# An antibody Fv against the sulfurtransferase complex subunit TusB

The surface of TusB covered by this antibody ran from a helix with exposed hydrophobic side chains, across the C-terminal strand, to the neighbouring loops. The heavy chain lay mainly on the helix, and the light chain mainly along the strand. Every structure and outcome described here was computed, so statements about binding are predictions and not measurements.

Target sequence: MAGVLHLLKGDRPSVAMATIARQVQAGDEVTVALLHGAPAPSLPASVRVHRVPDDVSYDQLLELIFHADQVITW

Starting Fv: VH: EVQLQESGPGLVKPGGSLSLSCAASGFSISSYLMSWVRQTPERGLEWVAYINPSGSARYAPSTVKGRFTVSRDNAKNTLYLQMNSLTSEDTAVYYCAAFSIEDGIITEYWGQGTLVTVSS VL: DIQMTQSPASLSASVGDRVTITCRASENIYLNLAWYQQKPGKSPKLLVYNADNLAEGVPSRFSGSGSGTDFSLTISSLQPEDFATYYCQHNLRRPYTFGSGTKLEIK

The two are predicted to dock like this:
């Protein structure tokens, strides 16, 4: 089980969602940060979603990046 | 003008200690992940440590962990690296770097580097 | 640890040439690959992040591509100022490791 942070700009939504779904099924702790007004995708209920900077500031995003086991940028 | 400036070059004997500093100007480090990266001709670029805005640190694997301590003083806009129990394998150019992301844009600043020589 | 293998270690090319440098990760790093340029006596400069995004101020003759384990940096028309060593780096998980570099020499 790993803590994974996904950074989404809206560029590659299908690949990102497929990867997130596989990680959730594998029991990973998944967080998604939506950047630059990226549209909110349909995600499993267990995924924590943040909109930056609306919900989580840029400073708080750096804390999320620092503390994640993996950070995947799309 | 944005600048990161590492302390001047250091020469130290094996087993000795050295403290590096990196002073920032033109921006505040308080909103940046700060890091140390070192470089040798033989091993290339090697990440050493980084420290988040709140002062928590992460270190490269066992070759540097326990001997090096990274810290920051946001009020003085300065990053530090304390290096203990130095060996000749720690001889390198040490770079200070700053990282941030805003509006999907990555901002990355690097210092010019400072030479640390560990030699008898 | 994730190992980054760059090739070639060095190459020579003429102004105007198209050159391609490659980087291979020892495991899937998705798109988490950056390219840096370093000139003698200078610090590294970020060229590309997230595999194919150009950093601010980087000329459009530079481009990155790839995903998963195989990545490349292309310079479409080589200029004299492009003489440098180029490094790839992954940033998926710690430790963040660099490739060994590709030294580009202009004939």

Antibody residues carry the prefix H: (heavy) or L: (light), and residues without a prefix belong to TusB. Numbering is sequential along each chain, not an antibody scheme. Each design was made from, and compared with, the incumbent: the best design up to that point, initially the starting Fv.

## The light chain along the C-terminal strand

Isoleucine in place of L:Leu31, together with tyrosine in place of L:Leu92, gave a large predicted loss. In the incumbent, L:Leu31 of CDR-L1 rested against Arg12 and Trp74. L:Leu92 of CDR-L3 touched Gln70 and Ile72, and its backbone hydrogen-bonded to that of Val71. The new design could not be placed reliably on the target. A bulky ring may have crowded the strand, but either mutation could have been responsible.

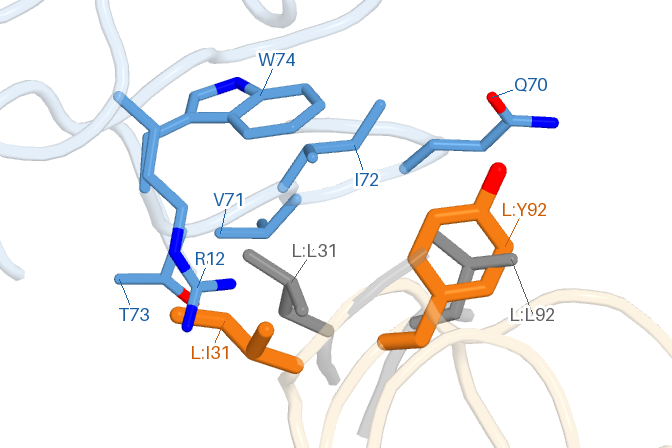
Isoleucine in place of L:Leu31 and tyrosine in place of L:Leu92, near Arg12 and Gln70 to Trp74, with old side chains gray, new ones orange and target residues blue. In every panel, a dashed line is a polar contact in that particular model; the text follows the consensus of the predictions, so the two can differ.

With arginine in place of L:Tyr30, the predicted loss was large. The tyrosine had lain against Thr19, Ile72 and Trp74, and no dependable binding mode emerged without it. A flexible, charged side chain was probably a poor substitute for a flat ring on this mostly nonpolar patch.

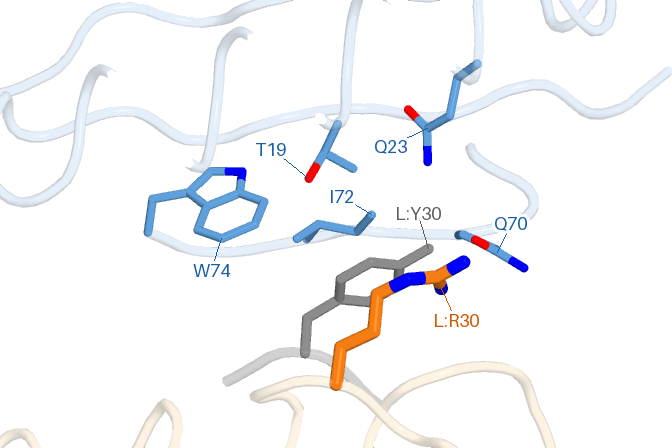
Arginine in place of L:Tyr30, overlaid on the incumbent's pose beside Thr19, Ile72 and Trp74.

The next design combined histidine in place of L:Tyr30 with leucine in place of L:Asn32, for a large predicted loss. Its position on TusB was uncertain. Histidine is smaller and more polar than tyrosine, and leucine cannot make the side-chain hydrogen bonds that L:Asn32 had formed with the backbone of Val71 and Thr73. Both were plausible causes.

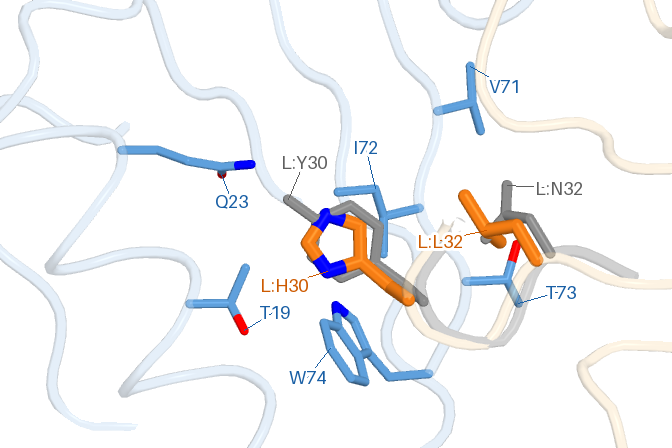
Histidine in place of L:Tyr30 and leucine in place of L:Asn32, with Thr19 and Val71 to Trp74.

Isoleucine in place of L:Leu92 produced a predicted gain and became the incumbent. It kept the backbone bond to Val71 and the contact with Ile72, while giving up Gln70. Nearby, L:Asn32 acquired a further hydrogen bond to Thr73, and L:Arg94 lost its bond to the Ala68 backbone. Beta-branched residues favor an extended backbone, which may have suited pairing with the target strand.

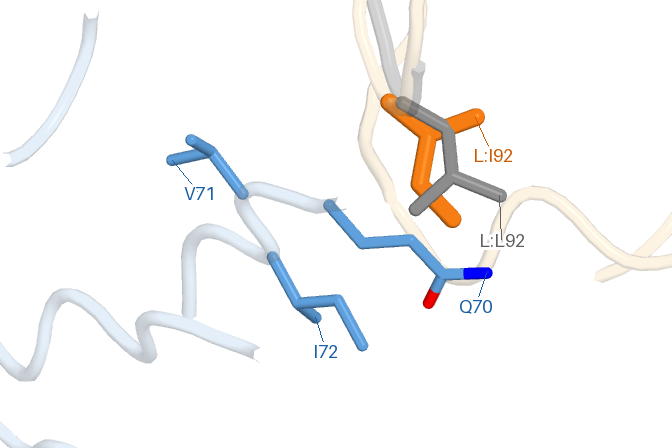
Isoleucine in place of L:Leu92, beside Gln70, Val71 and Ile72.

## The loops and the flanks of the strand

Glycine in place of H:Asp103, paired with aspartate in place of L:Arg93, led to a large predicted loss. H:Asp103 in CDR-H3 had hydrogen-bonded to His36 and Tyr58, whereas glycine kept only a backbone bond to His36. L:Arg93 had leaned on Gln70, but the aspartate only grazed it and Asp69. H:Glu102 also came close to the like-charged Asp59. Lost polar anchoring and charge repulsion may both have contributed, and the mutations were not tested separately.

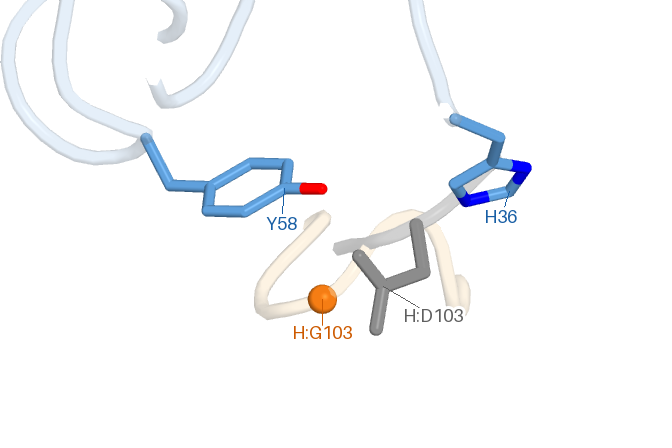
Glycine in place of H:Asp103, with His36 and Tyr58.

Phenylalanine in place of L:Tyr30 and serine in place of L:Asn50 left the prediction about level, and neither was kept. The phenylalanine still covered Thr19 and Ile72, though not Trp74. Serine, in CDR-L2, preserved the asparagine's hydrogen bond to Thr73 with less packing. Set beside the arginine result, this suggested that the ring of L:Tyr30 mattered more than its hydroxyl.

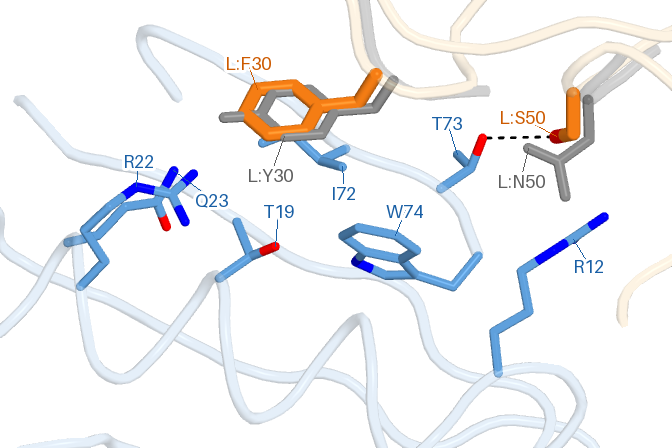
Phenylalanine in place of L:Tyr30 and serine in place of L:Asn50, near Thr19, Ile72, Thr73 and Trp74.

Threonine in place of H:Tyr50, with phenylalanine in place of L:Asn32, brought a large predicted loss. H:Tyr50 of CDR-H2 had rested on Phe66, while L:Asn32 had bonded to Val71 and Thr73 and touched Ile72. No trustworthy complex was obtained. For a second time, a hydrophobic replacement of L:Asn32 accompanied a steep drop. This hinted that the strand needed a polar partner, although another mutation was present on both occasions.

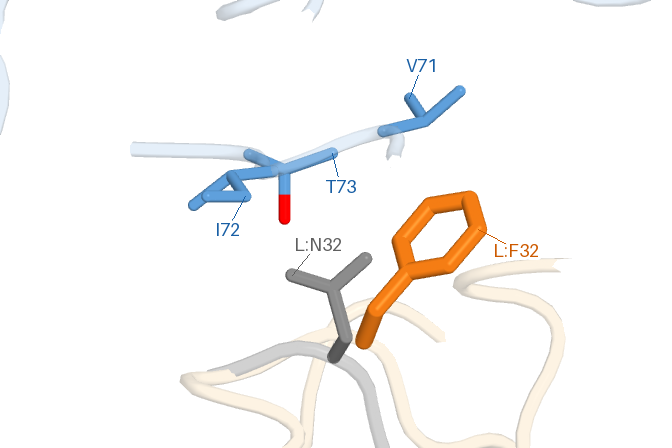
Phenylalanine in place of L:Asn32, facing Val71, Ile72 and Thr73.

## The heavy chain on and around the helix

For arginine in place of H:Ile101, the result was a predicted loss. The isoleucine had sat against Leu61 on the helix, whereas the longer arginine reached Leu7 and Leu35. L:Asn32 and L:Asn50 each gave up a hydrogen bond to Thr73. Placing a charge among leucines was probably costly, and may have disturbed the adjoining light-chain contacts.

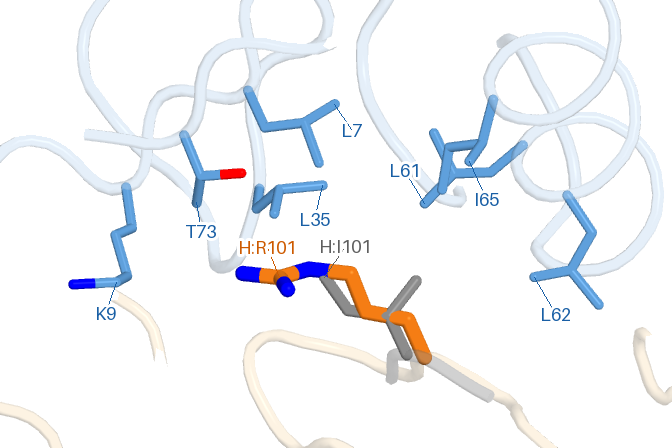
Arginine in place of H:Ile101, among Leu7, Leu35, Leu61 and Leu62.

Alanine in place of H:Pro53 made little predicted difference and was not retained. Both residues only brushed the helix near Glu63. H:Ile101 gained contact with Tyr58 and Leu62, while H:Leu33 lost Leu62 and the hydrogen bonds from H:Ser31 to Asp59 and from H:Ser54 to Glu63 disappeared. These shifts may have offset one another.

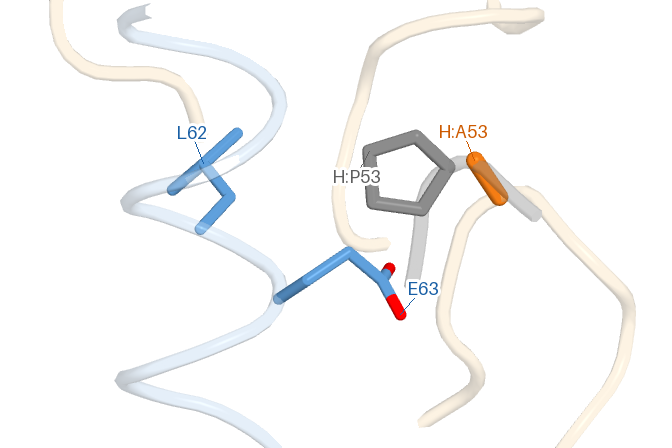
Alanine in place of H:Pro53, near Leu62 and Glu63.

A design with lysine in place of H:Arg58 and histidine in place of H:Gly104 showed a predicted gain, and both mutations were carried forward. The lysine lay against Phe66 as the arginine had. The glycine had scarcely reached Lys9 and Leu35, but histidine settled against Lys9. L:Arg94 also recovered its bond to Ala68, although H:Ser54 and L:Asn32 each lost a hydrogen bond. Filling the space beside Lys9 was a reasonable explanation, but neither mutation was isolated.

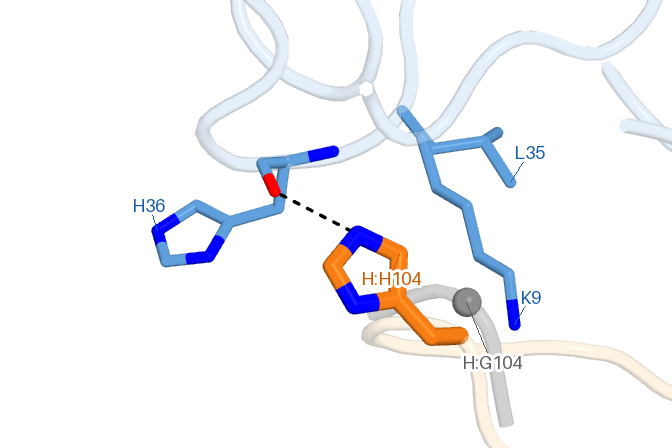
Histidine in place of H:Gly104, with Lys9, Leu35 and His36.

The prediction hardly moved with isoleucine in place of H:Leu33, so the incumbent stayed. Either side chain at this CDR-H1 position covered Leu62 and Phe66, suggesting that hydrophobic bulk counted for more than branching. A new hydrogen bond from H:Asn52 to His67 brought no evident benefit.

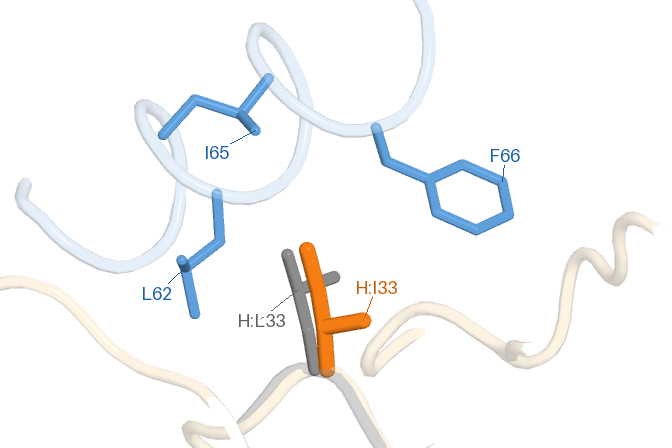
Isoleucine in place of H:Leu33, beside Leu62, Ile65 and Phe66.

Isoleucine in place of H:Ser31 and valine in place of H:Ile51 gave neither a predicted gain nor a loss, and were dropped. The serine's hydrogen bond to Asp59 became a packing contact, while position H:51 remained at the fringe of Phe66. New contacts from H:Pro53 to Leu62 and from H:Ser54 to Glu63 may have compensated.

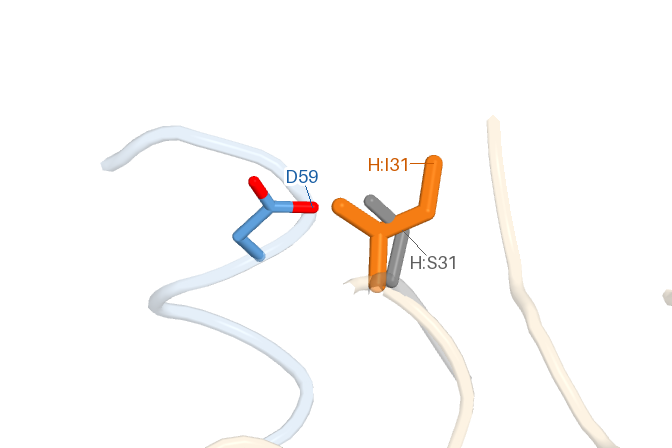
Isoleucine in place of H:Ser31, next to Asp59.

## The end of the helix and the Lys9 loop

Valine in place of L:Arg94 resulted in a predicted loss. The arginine had hydrogen-bonded to the backbone of Phe66 and Ala68, where the helix ended. Valine made no lasting contact with TusB, and H:Ile101 also came away from Leu61. The exposed carbonyls at a helix end suit a long, positive hydrogen-bond donor, a role valine could not fill.

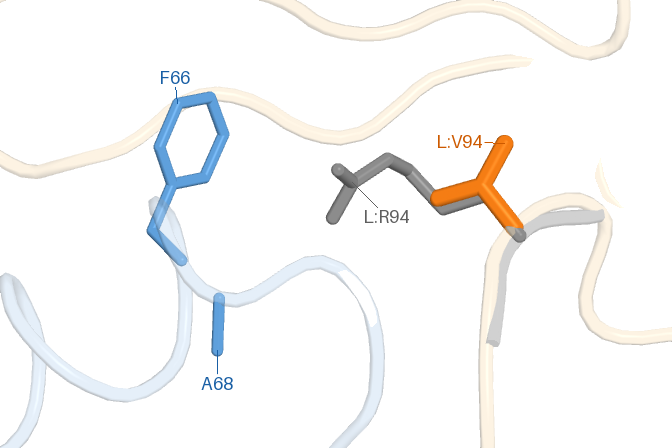
Valine in place of L:Arg94, with Phe66 and Ala68.

Glutamate in place of L:Asn53 was predicted to be roughly neutral and was not adopted. The asparagine had only skimmed Lys9 in the incumbent. Glutamate formed a salt bridge with it but also approached Asp11, so repulsion may have cancelled the attraction.

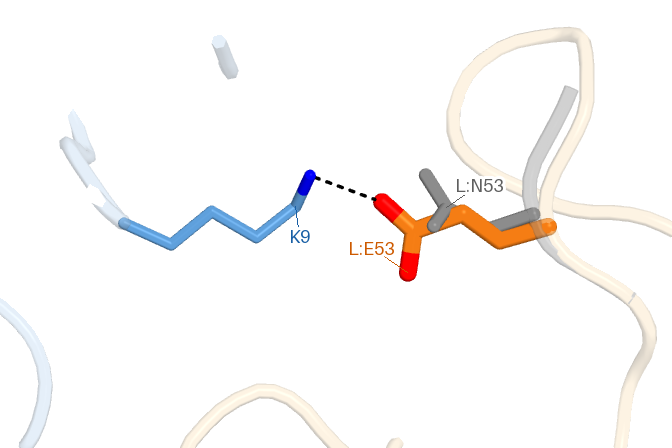
Glutamate in place of L:Asn53, beside Lys9.

## The helix face from Asp59 to Phe66

A predicted gain came with glutamine in place of H:Tyr50, and this design became the incumbent. Glutamine lay against Phe66 just as tyrosine had, and the only other change was the loss of the bond from L:Arg94 to Ala68. The contacts did not explain the gain, though it indicated that this position did not require a ring.

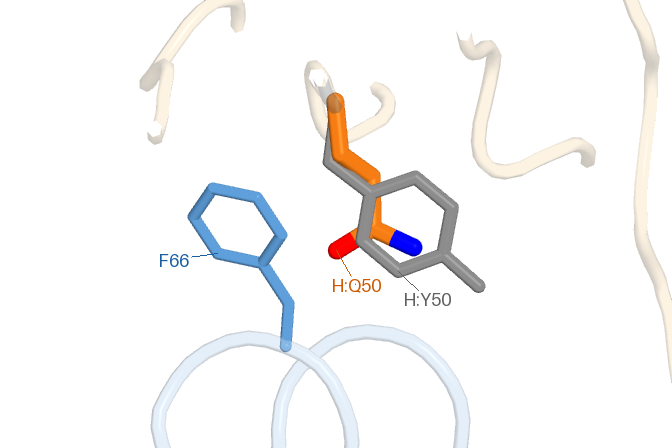
Glutamine in place of H:Tyr50, against Phe66.

Leucine in place of H:Ser31 had no appreciable predicted effect and was set aside. The hydrogen bond to Asp59 gave way to glancing contact with Asp59 and Leu62, while H:His104 picked up His36. As with isoleucine here, the serine's bond appeared dispensable.

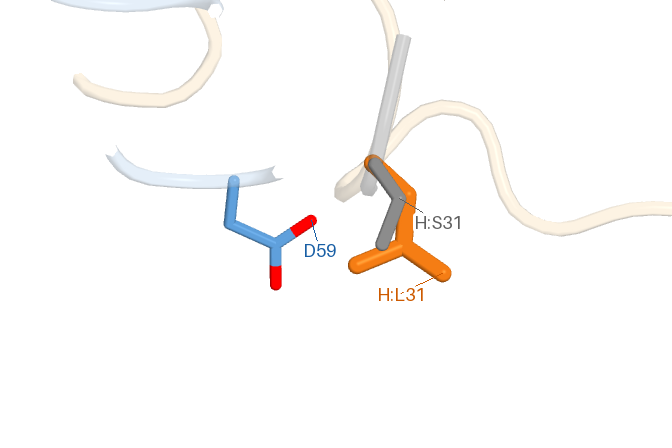
Leucine in place of H:Ser31, near Asp59.

Glycine in place of H:Ser56 left the prediction essentially unchanged, and the incumbent stood. The serine had touched Phe66, which glycine hardly reached. That small contact probably added little, since several other residues surrounded the ring.

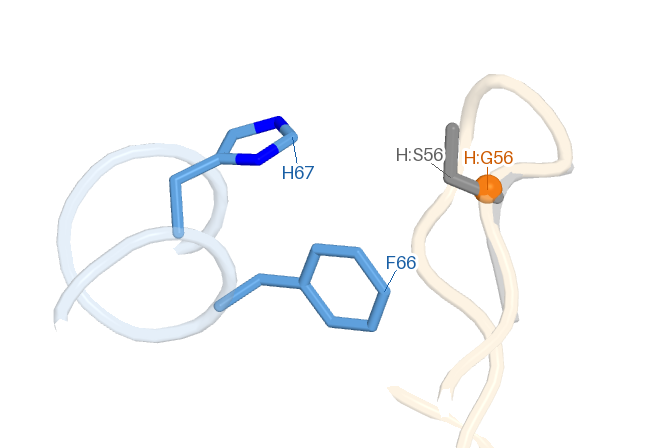
Glycine in place of H:Ser56, with Phe66 and His67.

## The best design and what TusB favored

The best design carried isoleucine in place of L:Leu92, lysine in place of H:Arg58, histidine in place of H:Gly104 and glutamine in place of H:Tyr50. It showed a large predicted gain over the starting Fv, with a confidently modelled interface.

Final Fv: VH: EVQLQESGPGLVKPGGSLSLSCAASGFSISSYLMSWVRQTPERGLEWVAQINPSGSAKYAPSTVKGRFTVSRDNAKNTLYLQMNSLTSEDTAVYYCAAFSIEDHIITEYWGQGTLVTVSS VL: DIQMTQSPASLSASVGDRVTITCRASENIYLNLAWYQQKPGKSPKLLVYNADNLAEGVPSRFSGSGSGTDFSLTISSLQPEDFATYYCQHNIRRPYTFGSGTKLEIK

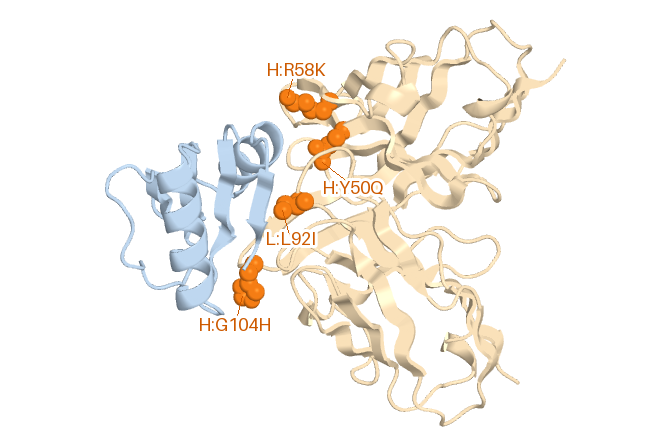
The whole final complex, with TusB pale blue, the Fv pale orange and the side chains that differ from the start as orange spheres.

Along the strand, the predictions favored a hydrophobic aromatic ring at L:30 over Thr19 and Ile72, and isoleucine at L:92, with its backbone paired to Val71. They also supported keeping asparagine at L:32 to bond with the strand's backbone, though that evidence came only from paired mutations.

On the helix, they favored aliphatic side chains at H:33 and H:101 for Leu61, Leu62 and Phe66, glutamine over tyrosine at H:50, and arginine at L:94 to meet the helix end. Toward the loops, the preferred designs kept aspartate at H:103 by Tyr58 and had histidine at H:104 by Lys9, the latter introduced together with lysine at H:58. Positions H:31, H:53, H:56 and L:53 tolerated the changes tried without benefiting.

The predictions argued against arginine on the nonpolar patches at L:30 and H:101, and against removing the side chains that hydrogen-bonded to the target's backbone. An added salt bridge with a like charge close by offered no predicted gain.